# An antibody Fv against a bacterial KTSC domain protein

The target is a bacterial KTSC domain-containing protein, possibly a single domain of it. The site spans an acidic stretch of strand and loop and a neighbouring helical surface with both hydrophobic and basic side chains.

Target sequence: MEQYANLNGHSGVMRYEISEDAIEIIFNDRSTYLYNAEKPGVKAVAEMQRLARIGMGLETYIQRHVRSDYFRKIR

Starting Fv: VH: QVQLVQSGAEVKKPGASVKVSCKASGYIFTKFAIHWVRQAPGQGLEWMGRISIRSGDTKYAPRLQDRVTMTRDTSTSTVYMELSSLRSEDTAVYYCARKKLFSLDYWGQGTTVTVSS VL: DVVMTQSPLSLPVTLGQPASISCKSSQSLDYKDEGYLLNWFQQRPGQSPRRLIYWASLRDSGVPDRFSGSGSGTDFTLKISRVEAEDVGVYYCMQSLQAPYTFGQGTRLEIK

Here is the predicted structure of the unmutated complex.
Amino acid sequence: MEQYANLNGHSGVMRYEISEDAIEIIFNDRSTYLYNAEKPGVKAVAEMQRLARIGMGLETYIQRHVRSDYFRKIR
Amino acid sequence: QVQLVQSGAEVKKPGASVKVSCKASGYIFTKFAIHWVRQAPGQGLEWMGRISIRSGDTKYAPRLQDRVTMTRDTSTSTVYMELSSLRSEDTAVYYCARKKLFSLDYWGQGTTVTVSS
Amino acid sequence: DVVMTQSPLSLPVTLGQPASISCKSSQSLDYKDEGYLLNWFQQRPGQSPRRLIYWASLRDSGVPDRFSGSGSGTDFTLKISRVEAEDVGVYYCMQSLQAPYTFGQGTRLEIK
């Protein structure tokens, strides 16, 4: 798991892990979600991976474009 | 940054074997498969196979499957491709590449293997 | 195996002019109605391949926006809106829908 930079200081995203077709995200309430090429799909996962590395805009992107379309809630 | 650094050039005789290494850095090695692609002089690209780093499972191109072996060492973040019973037509540049989003997003620098008598 | 056919195989282009490369597959590259597993690579002289486009139309990070990919089903196109000197090299399409992954023959782009 890598630390999300949270450059705006207001994101609830804490940590993330990028894999070949997915991103796993841990939020500040300790909830954990898996997003992959099946849900929400490759274009969304590619953008989420890009924003995670940048360290800003990831949670806003999820709220606007992904919402509840995760593949699995892990915790 | 993502890097795939391959071992140096090799000169081999027909009938020998070659083992090329590919060391990964800048990402979580076990989360991405590694593919191997070769290019004979002046020719196009030929996919050789891939290895899942997490499981060690392999898939090889049918044309090569009886001569190629791919392995990984997670402690050194290194993948190996071994090609046996070398022939002159195996003379090529050999590339490792990382699989991401059903594609090959980053490539090693290539390893020249020359097979000559 | 999925056969990938590129045209043209040789593409001389005047600096600043557009270029277009066709790639056709022997079967549809559709993946679960989410897109097409068609990739474009650039190989500059003496260098390893570099990914330009994946999923038929997604431009890789750091690739100039003068490069674009399009197409569907079995017919795909790579376009360069204005060719620059650094674009000299060989361009390959590749399908990644099923093993073995297969490449087109390559298109050699040269400045005339």
């Amino acid at each position: 798991m890598e630390q999300y930079a949270n450059l705006n200081g207001h994101s609830g995203v804490m940590r993330y892990e990028i894999s070949e077709d997915a991103i796993e995200i841990i939020f500040n309430d300790r909830s954990t979600y898996l997003y992959n090429a099946e849900k929400p799909g490759v274009k969304a996962v590619a953008e989420m991976q890009r924003l995670a590395r940048i360290g800003m805009g990831l949670e806003t992107y999820i709220q606007r474009h992904v919402r509840s379309d995760y593949f699995r809630k892990i915790r | 940054q993502v890097q795939l650094v391959q071992s140096g050039a090799e000169v081999k005789k027909p009938g020998a074997s070659v083992k090329v290494s590919c060391k990964a850095s800048g990402y979580i090695f076990t989360k991405f498969a590694i593919h191997w692609v070769r290019q004979a002089p002046g020719q196009g690209l030929e996919w050789m196979g891939r290895i899942s780093i997490r499981s060690g499972d392999t898939k090889y191109a049918p044309r090569l499957q009886d001569r190629v072996t791919m392995t990984r060492d997670t402690s050194t973040s290194t993948v190996y491709m071994e090609l046996s019973s070398l022939r002159s037509e195996d003379t090529a540049v050999y590339y490792c590449a990382r699989k991401k989003l059903f594609s090959l997003d980053y490539w090693g620098q290539g390893t020249t293997v020359t097979v000559s008598s | 195996d999925v056969v990938m056919t590129q045209s043209p195989l040789s593409l001389p282009v005047t600096l600043g002019q557009p270029a277009s490369i066709s790639c056709k597959s022997s079967q549809s590259l559709d993946y679960k109605d989410e897109g097409y597993l068609l990739n474009w690579f650039q190989q500059r002289p003496g260098q390893s391949p570099r990914r330009l486009i994946y999923w038929a139309s997604l431009r890789d990070s750091g690739v100039p926006d003068r490069f674009s990919g399009s197409g569907s089903g079995t017919d795909f196109t790579l376009k360069i809106s204005r060719v620059e000197a650094e674009d000299v090299g060989v361009y390959y399409c590749m399908q990644s829908l099923q093993a073995p992954y297969t490449f087109g023959q390559g298109t050699r782009l040269e400045i005339k």

None of these binders has been made or assayed, and all structures and binding effects are predictions. Numbering is sequential along each chain. Binder residues are labelled heavy or light, and each mutant is compared with the template, the best design so far.

## The heavy loops and the acidic stretch

The first mutant changes heavy Arg98 to Glu in CDR-H3, where the arginine sits near the like charge of target Arg53. It comes out far behind in the prediction and has no reliable binding pose. Reversing the charge might be expected to relieve repulsion, so the arginine may have another role, perhaps supporting its loop.

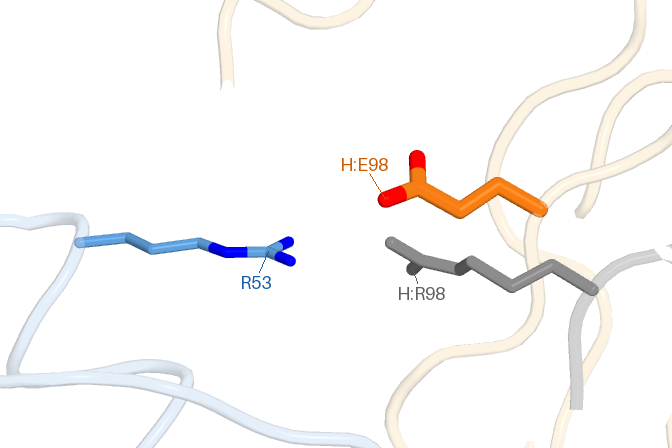
Heavy Arg98 to Glu near target Arg53, with the old side chain gray, the new one orange and target residues blue. Each close-up shows one of several predicted models, with close polar atoms joined by dashes; some don't hold up in repeat predictions, and the text doesn't count them.

In CDR-H1, heavy Lys31 to Asn replaces a residue that forms a salt bridge with target Glu17, rests against Ser19 and shares a backbone hydrogen bond with Glu20. The mutation is predicted to be advantageous and enters the template. Asparagine trades the salt bridge for hydrogen bonds to target Glu17 and the Ile18 backbone, keeping the other contacts. Its short amide probably fits the strand more closely.

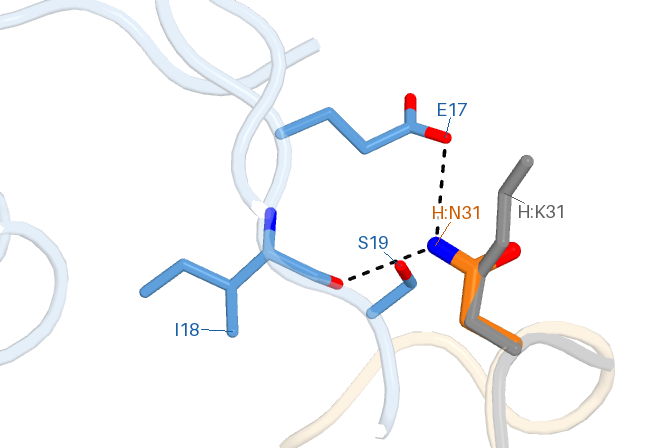
Heavy Lys31 to Asn beside target Glu17, Ile18 and Ser19.

Heavy Leu101 to Tyr alters a CDR-H3 residue that touches target Asp21, Val42 and Ala46 and hydrogen-bonds to Glu20, backbone to backbone. The prediction puts this mutant far behind. It cannot be placed with confidence, possibly because the ring is too large for the space between loop and helix.

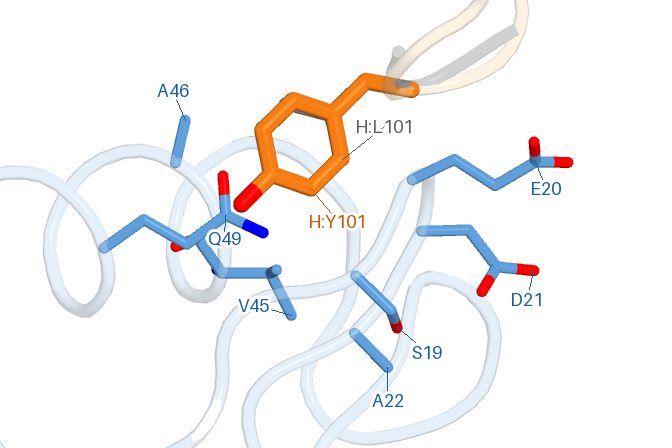
Heavy Leu101 to Tyr, overlaid on the template's pose near target Glu20, Asp21 and Ala46.

Heavy Phe32 to Pro removes a CDR-H1 ring lying along target Ile18, Ser19 and Glu20. This is predicted to be severely damaging, leaving no dependable pose. Proline covers less surface and may also distort the backbone, which hydrogen-bonds to the target on either side.

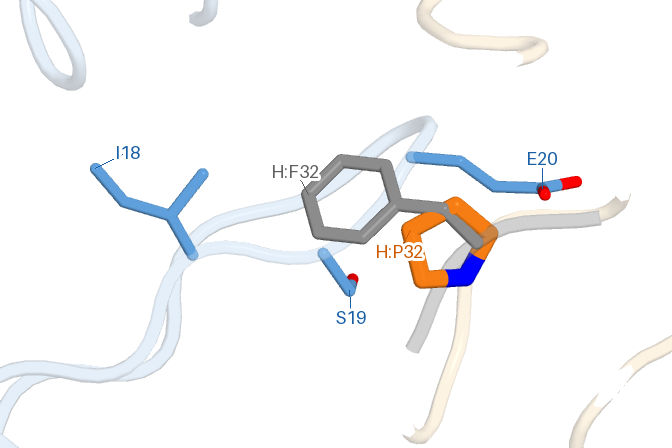
Heavy Phe32 to Pro, overlaid on the template's pose along target Ile18, Ser19 and Glu20.

## Both chains across the helix and loops

One mutant pairs heavy Phe102 to Tyr, against target Asp21 and Ala37, with light Tyr54 to Val, a framework position grazing target Ala46. It falls far behind in the prediction, with its placement uncertain. Either an awkward hydroxyl or the loss of a supporting framework ring could be responsible.

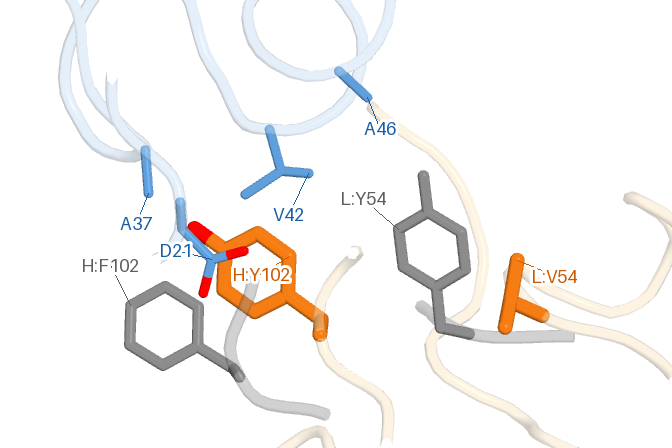
Heavy Phe102 to Tyr and light Tyr54 to Val, with target Asp21, Ala37, Val42 and Ala46.

Light Leu58 to Asp puts an acid in CDR-L2 where leucine leans on target Lys43. The predicted damage is large, and no convincing pose emerges. Hydrophobic contact with the lysine's carbon chain may be worth more here than an opposite charge.

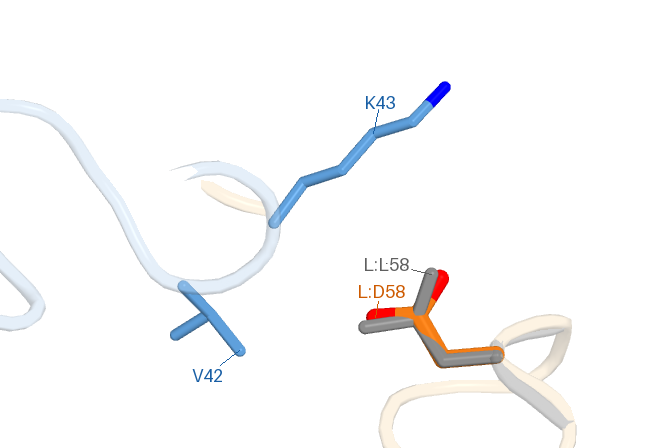
Light Leu58 to Asp, overlaid on the template's pose near target Val42 and Lys43.

Heavy Asn31 to His comes together with heavy Lys100 to Tyr. The asparagine hydrogen-bonds to the target strand, while the CDR-H3 lysine touches target Glu20 and hydrogen-bonds to Gln49. The pair comes out far behind in the prediction and lacks a reliable pose. Either ring might crowd the site, but their effects cannot be separated.

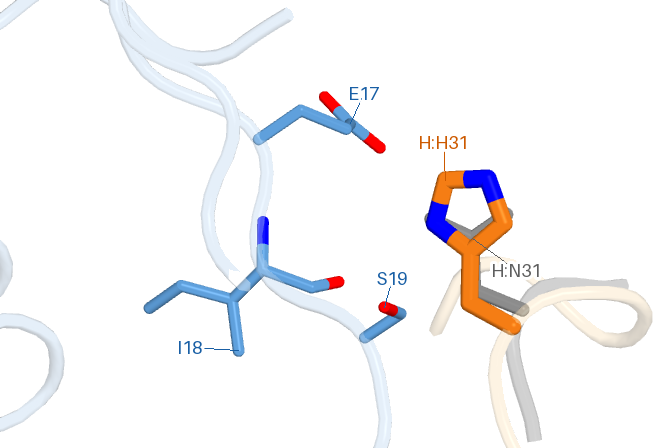
Heavy Asn31 to His beside target Glu17, Ile18 and Ser19.

Light Glu34 to Asp shortens a CDR-L1 residue skimming target Ala37 and Glu38, and is combined with light Leu58 to Asp at target Lys43. The combination is predicted to be very damaging, with no settled pose. Since light Asp58 does such harm alone, this says little about light Asp34.

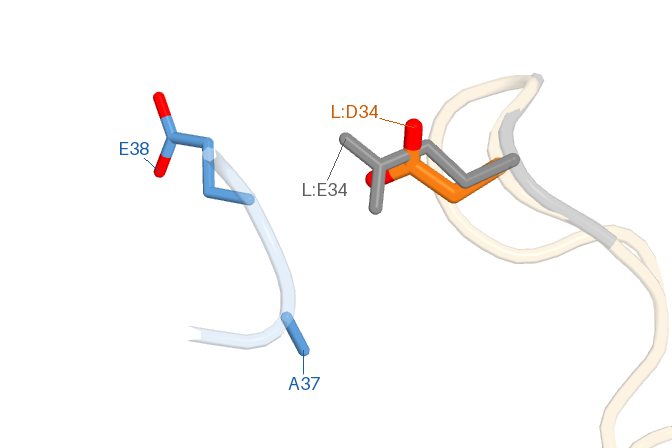
Light Glu34 to Asp, overlaid on the template's pose near target Ala37 and Glu38.

Heavy Lys99 to Asp and heavy Leu101 to Phe change the lysine beside target Glu20 and the leucine against Asp21, Val42 and Ala46. In the prediction this mutant lands far behind, without a trustworthy pose. Repulsion from target Glu20 and crowding by the ring are both plausible causes.

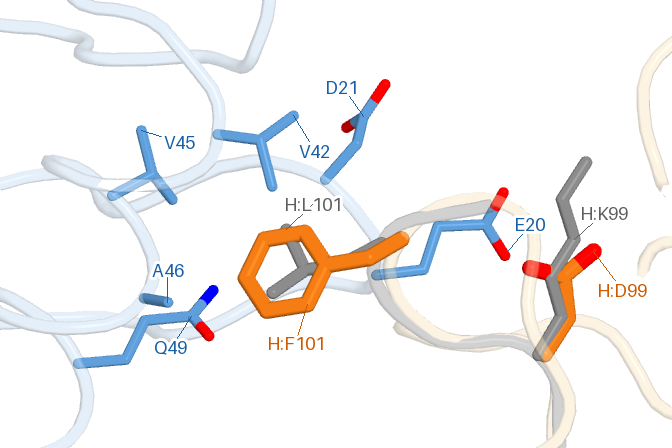
Heavy Lys99 to Asp and Leu101 to Phe, overlaid on the template's pose near target Glu20, Asp21, Val42 and Ala46.

## The helical face and the adjoining heavy loops

Light Trp55 to Ile shrinks a CDR-L2 side chain resting on target Val42. The mutant comes out ahead in the prediction and becomes the template. Isoleucine reaches both target Val42 and Lys43. Heavy Leu101 exchanges target Asp21 for Gln49, heavy Phe102 gains target Val42, and heavy Lys100 loosens from target Glu20, suggesting that CDR-H3 settles toward the helix.

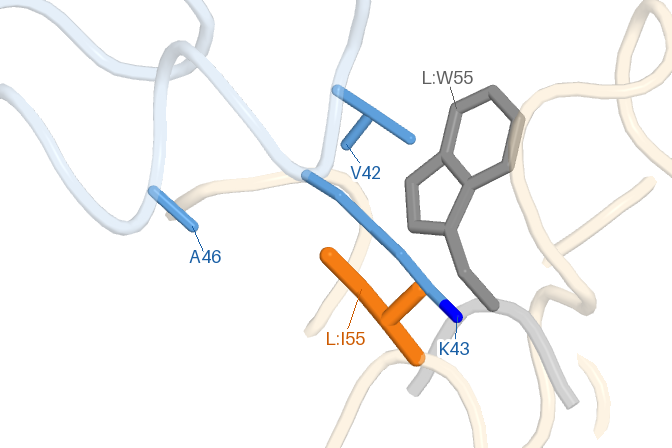
Light Trp55 to Ile facing target Val42, Lys43 and Ala46.

On this template, heavy Leu101 to Tyr replaces a leucine that meets target Ala46 and Gln49 and retains its backbone bond to Glu20. It is again predicted to be severely damaging. The pose is unresolved, consistent with a size limit that persists in the shifted interface.

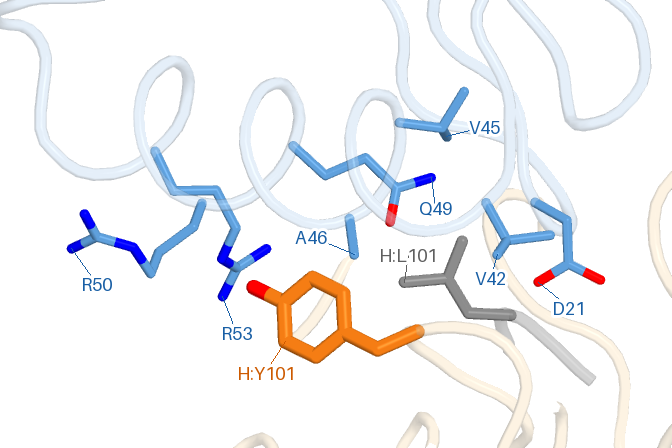
Heavy Leu101 to Tyr among target Asp21, Val42, Ala46 and Gln49.

Heavy Phe32 to Leu swaps the ring along target Ile18, Ser19 and Glu20 for a smaller, branched hydrophobe. The prediction leaves it far behind, with no assured placement. Together with the proline result, this suggests that the position needs a broad, flat side chain.

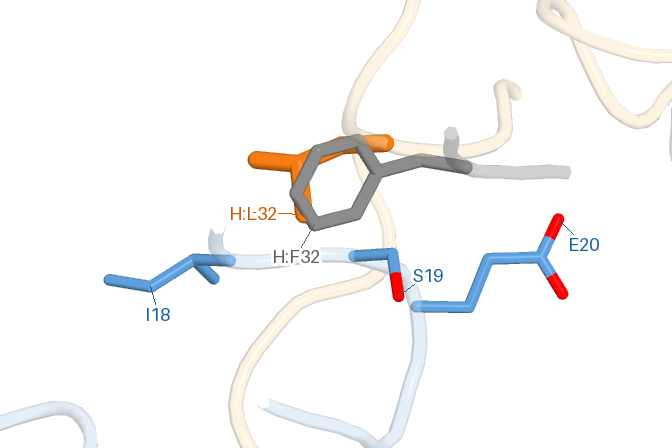
Heavy Phe32 to Leu along target Ile18, Ser19 and Glu20.

Heavy Lys100 to Met is paired with light Gly35 to Ile in CDR-L1. The lysine now only brushes target Ile18, Glu20 and Gln49, and the glycine scarcely reaches target Lys43. The pair is predicted to be advantageous, and both mutations carry forward. Methionine lies against target Glu20 and isoleucine against Val42 and Lys43, although heavy Leu101 loses target Gln49 and light Ile55 loses target Lys43. Filling loosely occupied space probably helps, but neither mutation can be credited alone.

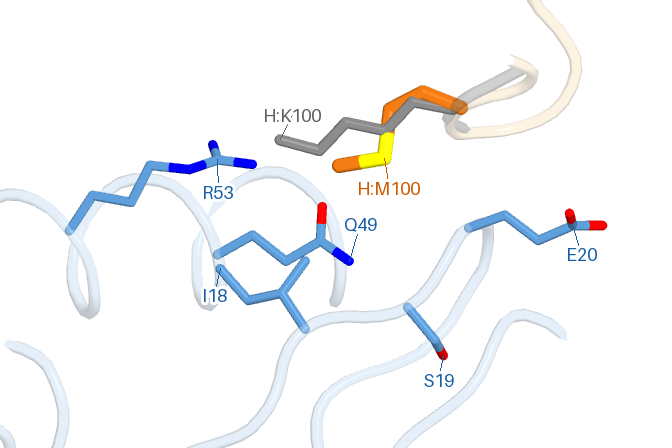
Heavy Lys100 to Met near target Ile18, Glu20, Gln49 and Arg53.

Light Ile35 to Phe enlarges that new contact with target Val42 and Lys43. This mutant comes out far behind in the prediction. Only the Val42 contact survives, so the rigid ring may follow this surface less well than a branched chain.

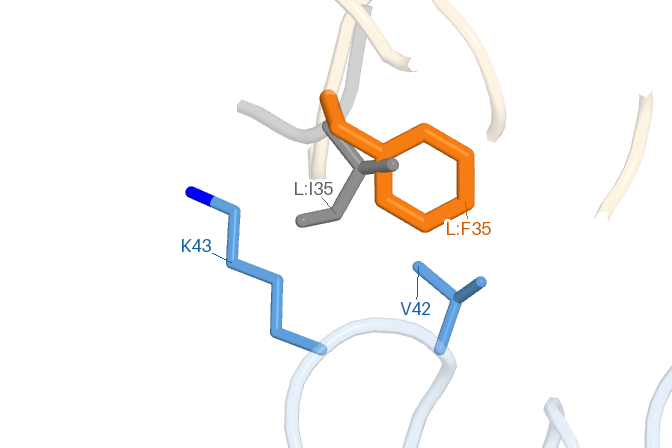
Light Ile35 to Phe facing target Val42 and Lys43.

Light Tyr54 to Phe removes the hydroxyl from the framework residue grazing target Ala46. It is predicted to be tolerated, about level with the template, which stays unchanged. The ring meets target Ala46 more fully and light Ile55 regains target Lys43, without evident benefit. The hydroxyl appears dispensable.

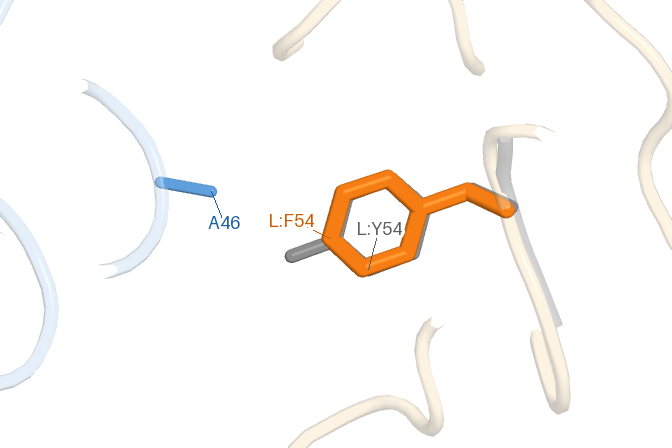
Light Tyr54 to Phe beside target Ala46.

## CDR-H1 along the strand

Heavy Phe32 to Tyr adds a hydroxyl to the ring covering target Ile18, Ser19 and Glu20. The prediction is roughly even, and the template keeps phenylalanine. Tyrosine makes the same contacts, supporting the idea that the ring is what matters.

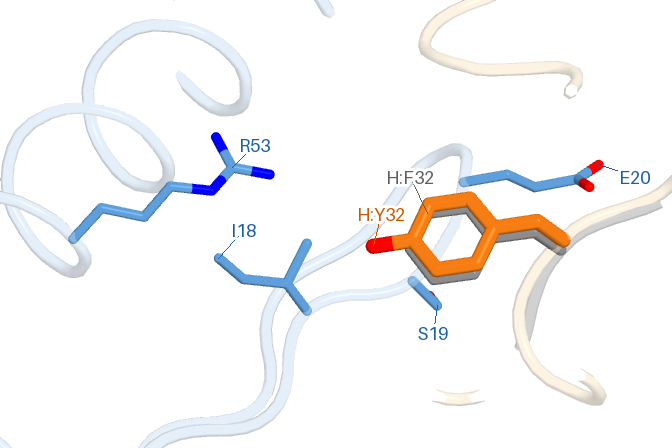
Heavy Phe32 to Tyr with target Ile18, Ser19, Glu20 and Arg53.

Heavy Asn31 to Arg replaces the amide bonded to target Glu17 and the Ile18 backbone. The mutation is predicted to be strongly damaging. A salt bridge to Glu17 takes the place of those hydrogen bonds, and heavy Leu101 loses target Val42. As with lysine, charge pairing seems a poor substitute for close bonding to the strand.

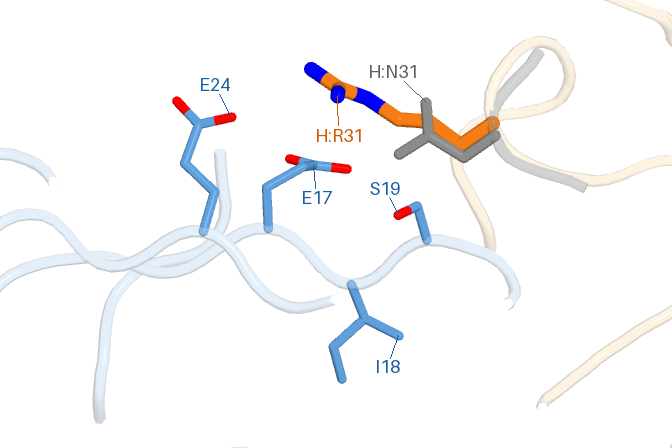
Heavy Asn31 to Arg with target Glu17, Ile18, Ser19 and Glu24.

## CDR-L2 on the helix

Light Ile55 to Trp restores the starting residue where isoleucine now touches only target Val42. It comes out ahead in the prediction and is kept. Tryptophan spans target Val42, Lys43 and Ala46, and light Asp33 gains a backbone hydrogen bond with target Lys43. Heavy Arg98 is no longer close to target Arg53, while heavy Leu101 and light Ile35 lose target Val42. The earlier preference for isoleucine has reversed, presumably because heavy Met100, light Ile35 or both alter how the ring can sit.

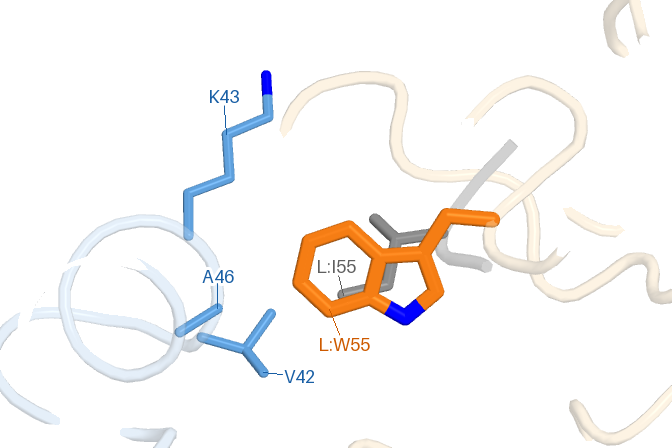
Light Ile55 to Trp facing target Val42, Lys43 and Ala46.

## The whole interface

The best design overall carries heavy Asn31, heavy Met100 and light Ile35, and comes out far ahead of the start in the prediction, with a confidently modelled interface.

Final Fv: VH: QVQLVQSGAEVKKPGASVKVSCKASGYIFTNFAIHWVRQAPGQGLEWMGRISIRSGDTKYAPRLQDRVTMTRDTSTSTVYMELSSLRSEDTAVYYCARKMLFSLDYWGQGTTVTVSS VL: DVVMTQSPLSLPVTLGQPASISCKSSQSLDYKDEIYLLNWFQQRPGQSPRRLIYWASLRDSGVPDRFSGSGSGTDFTLKISRVEAEDVGVYYCMQSLQAPYTFGQGTRLEIK

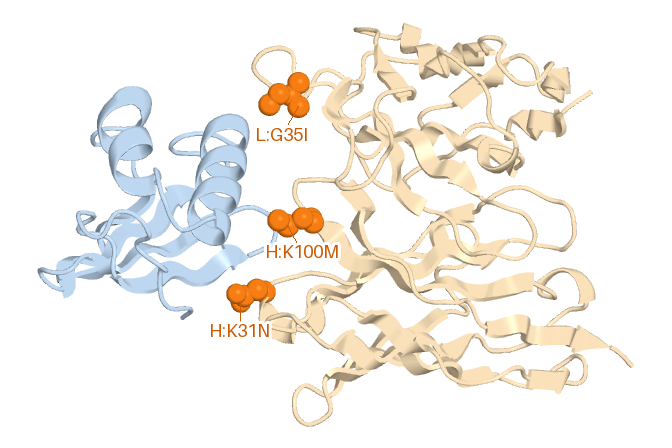
The final complex, with the target pale blue, the binder pale orange and side chains that differ from the start as orange spheres.

Along the target's acidic stretch, the predictions favor a short hydrogen-bonding amide at heavy 31 and Phe or Tyr at heavy 32. Target Glu20 is the hub, held by backbone hydrogen bonds from heavy Asn31, Ala33 and Leu101 and a salt bridge from heavy Lys99.

Toward the helix, they favor fitted hydrophobic side chains: heavy Leu101 and Phe102, light Leu58, and light Ile35 in combination with heavy Met100. With that pair present, tryptophan is preferred at light 55, and light 54 accepts Tyr or Phe.

They disfavor long basic residues at heavy 31, losing the ring at heavy 32, and aromatic bulk at heavy 101 or light 35. Acids at heavy 98 or light 58 also fare badly in the predictions, even though positive target residues lie nearby.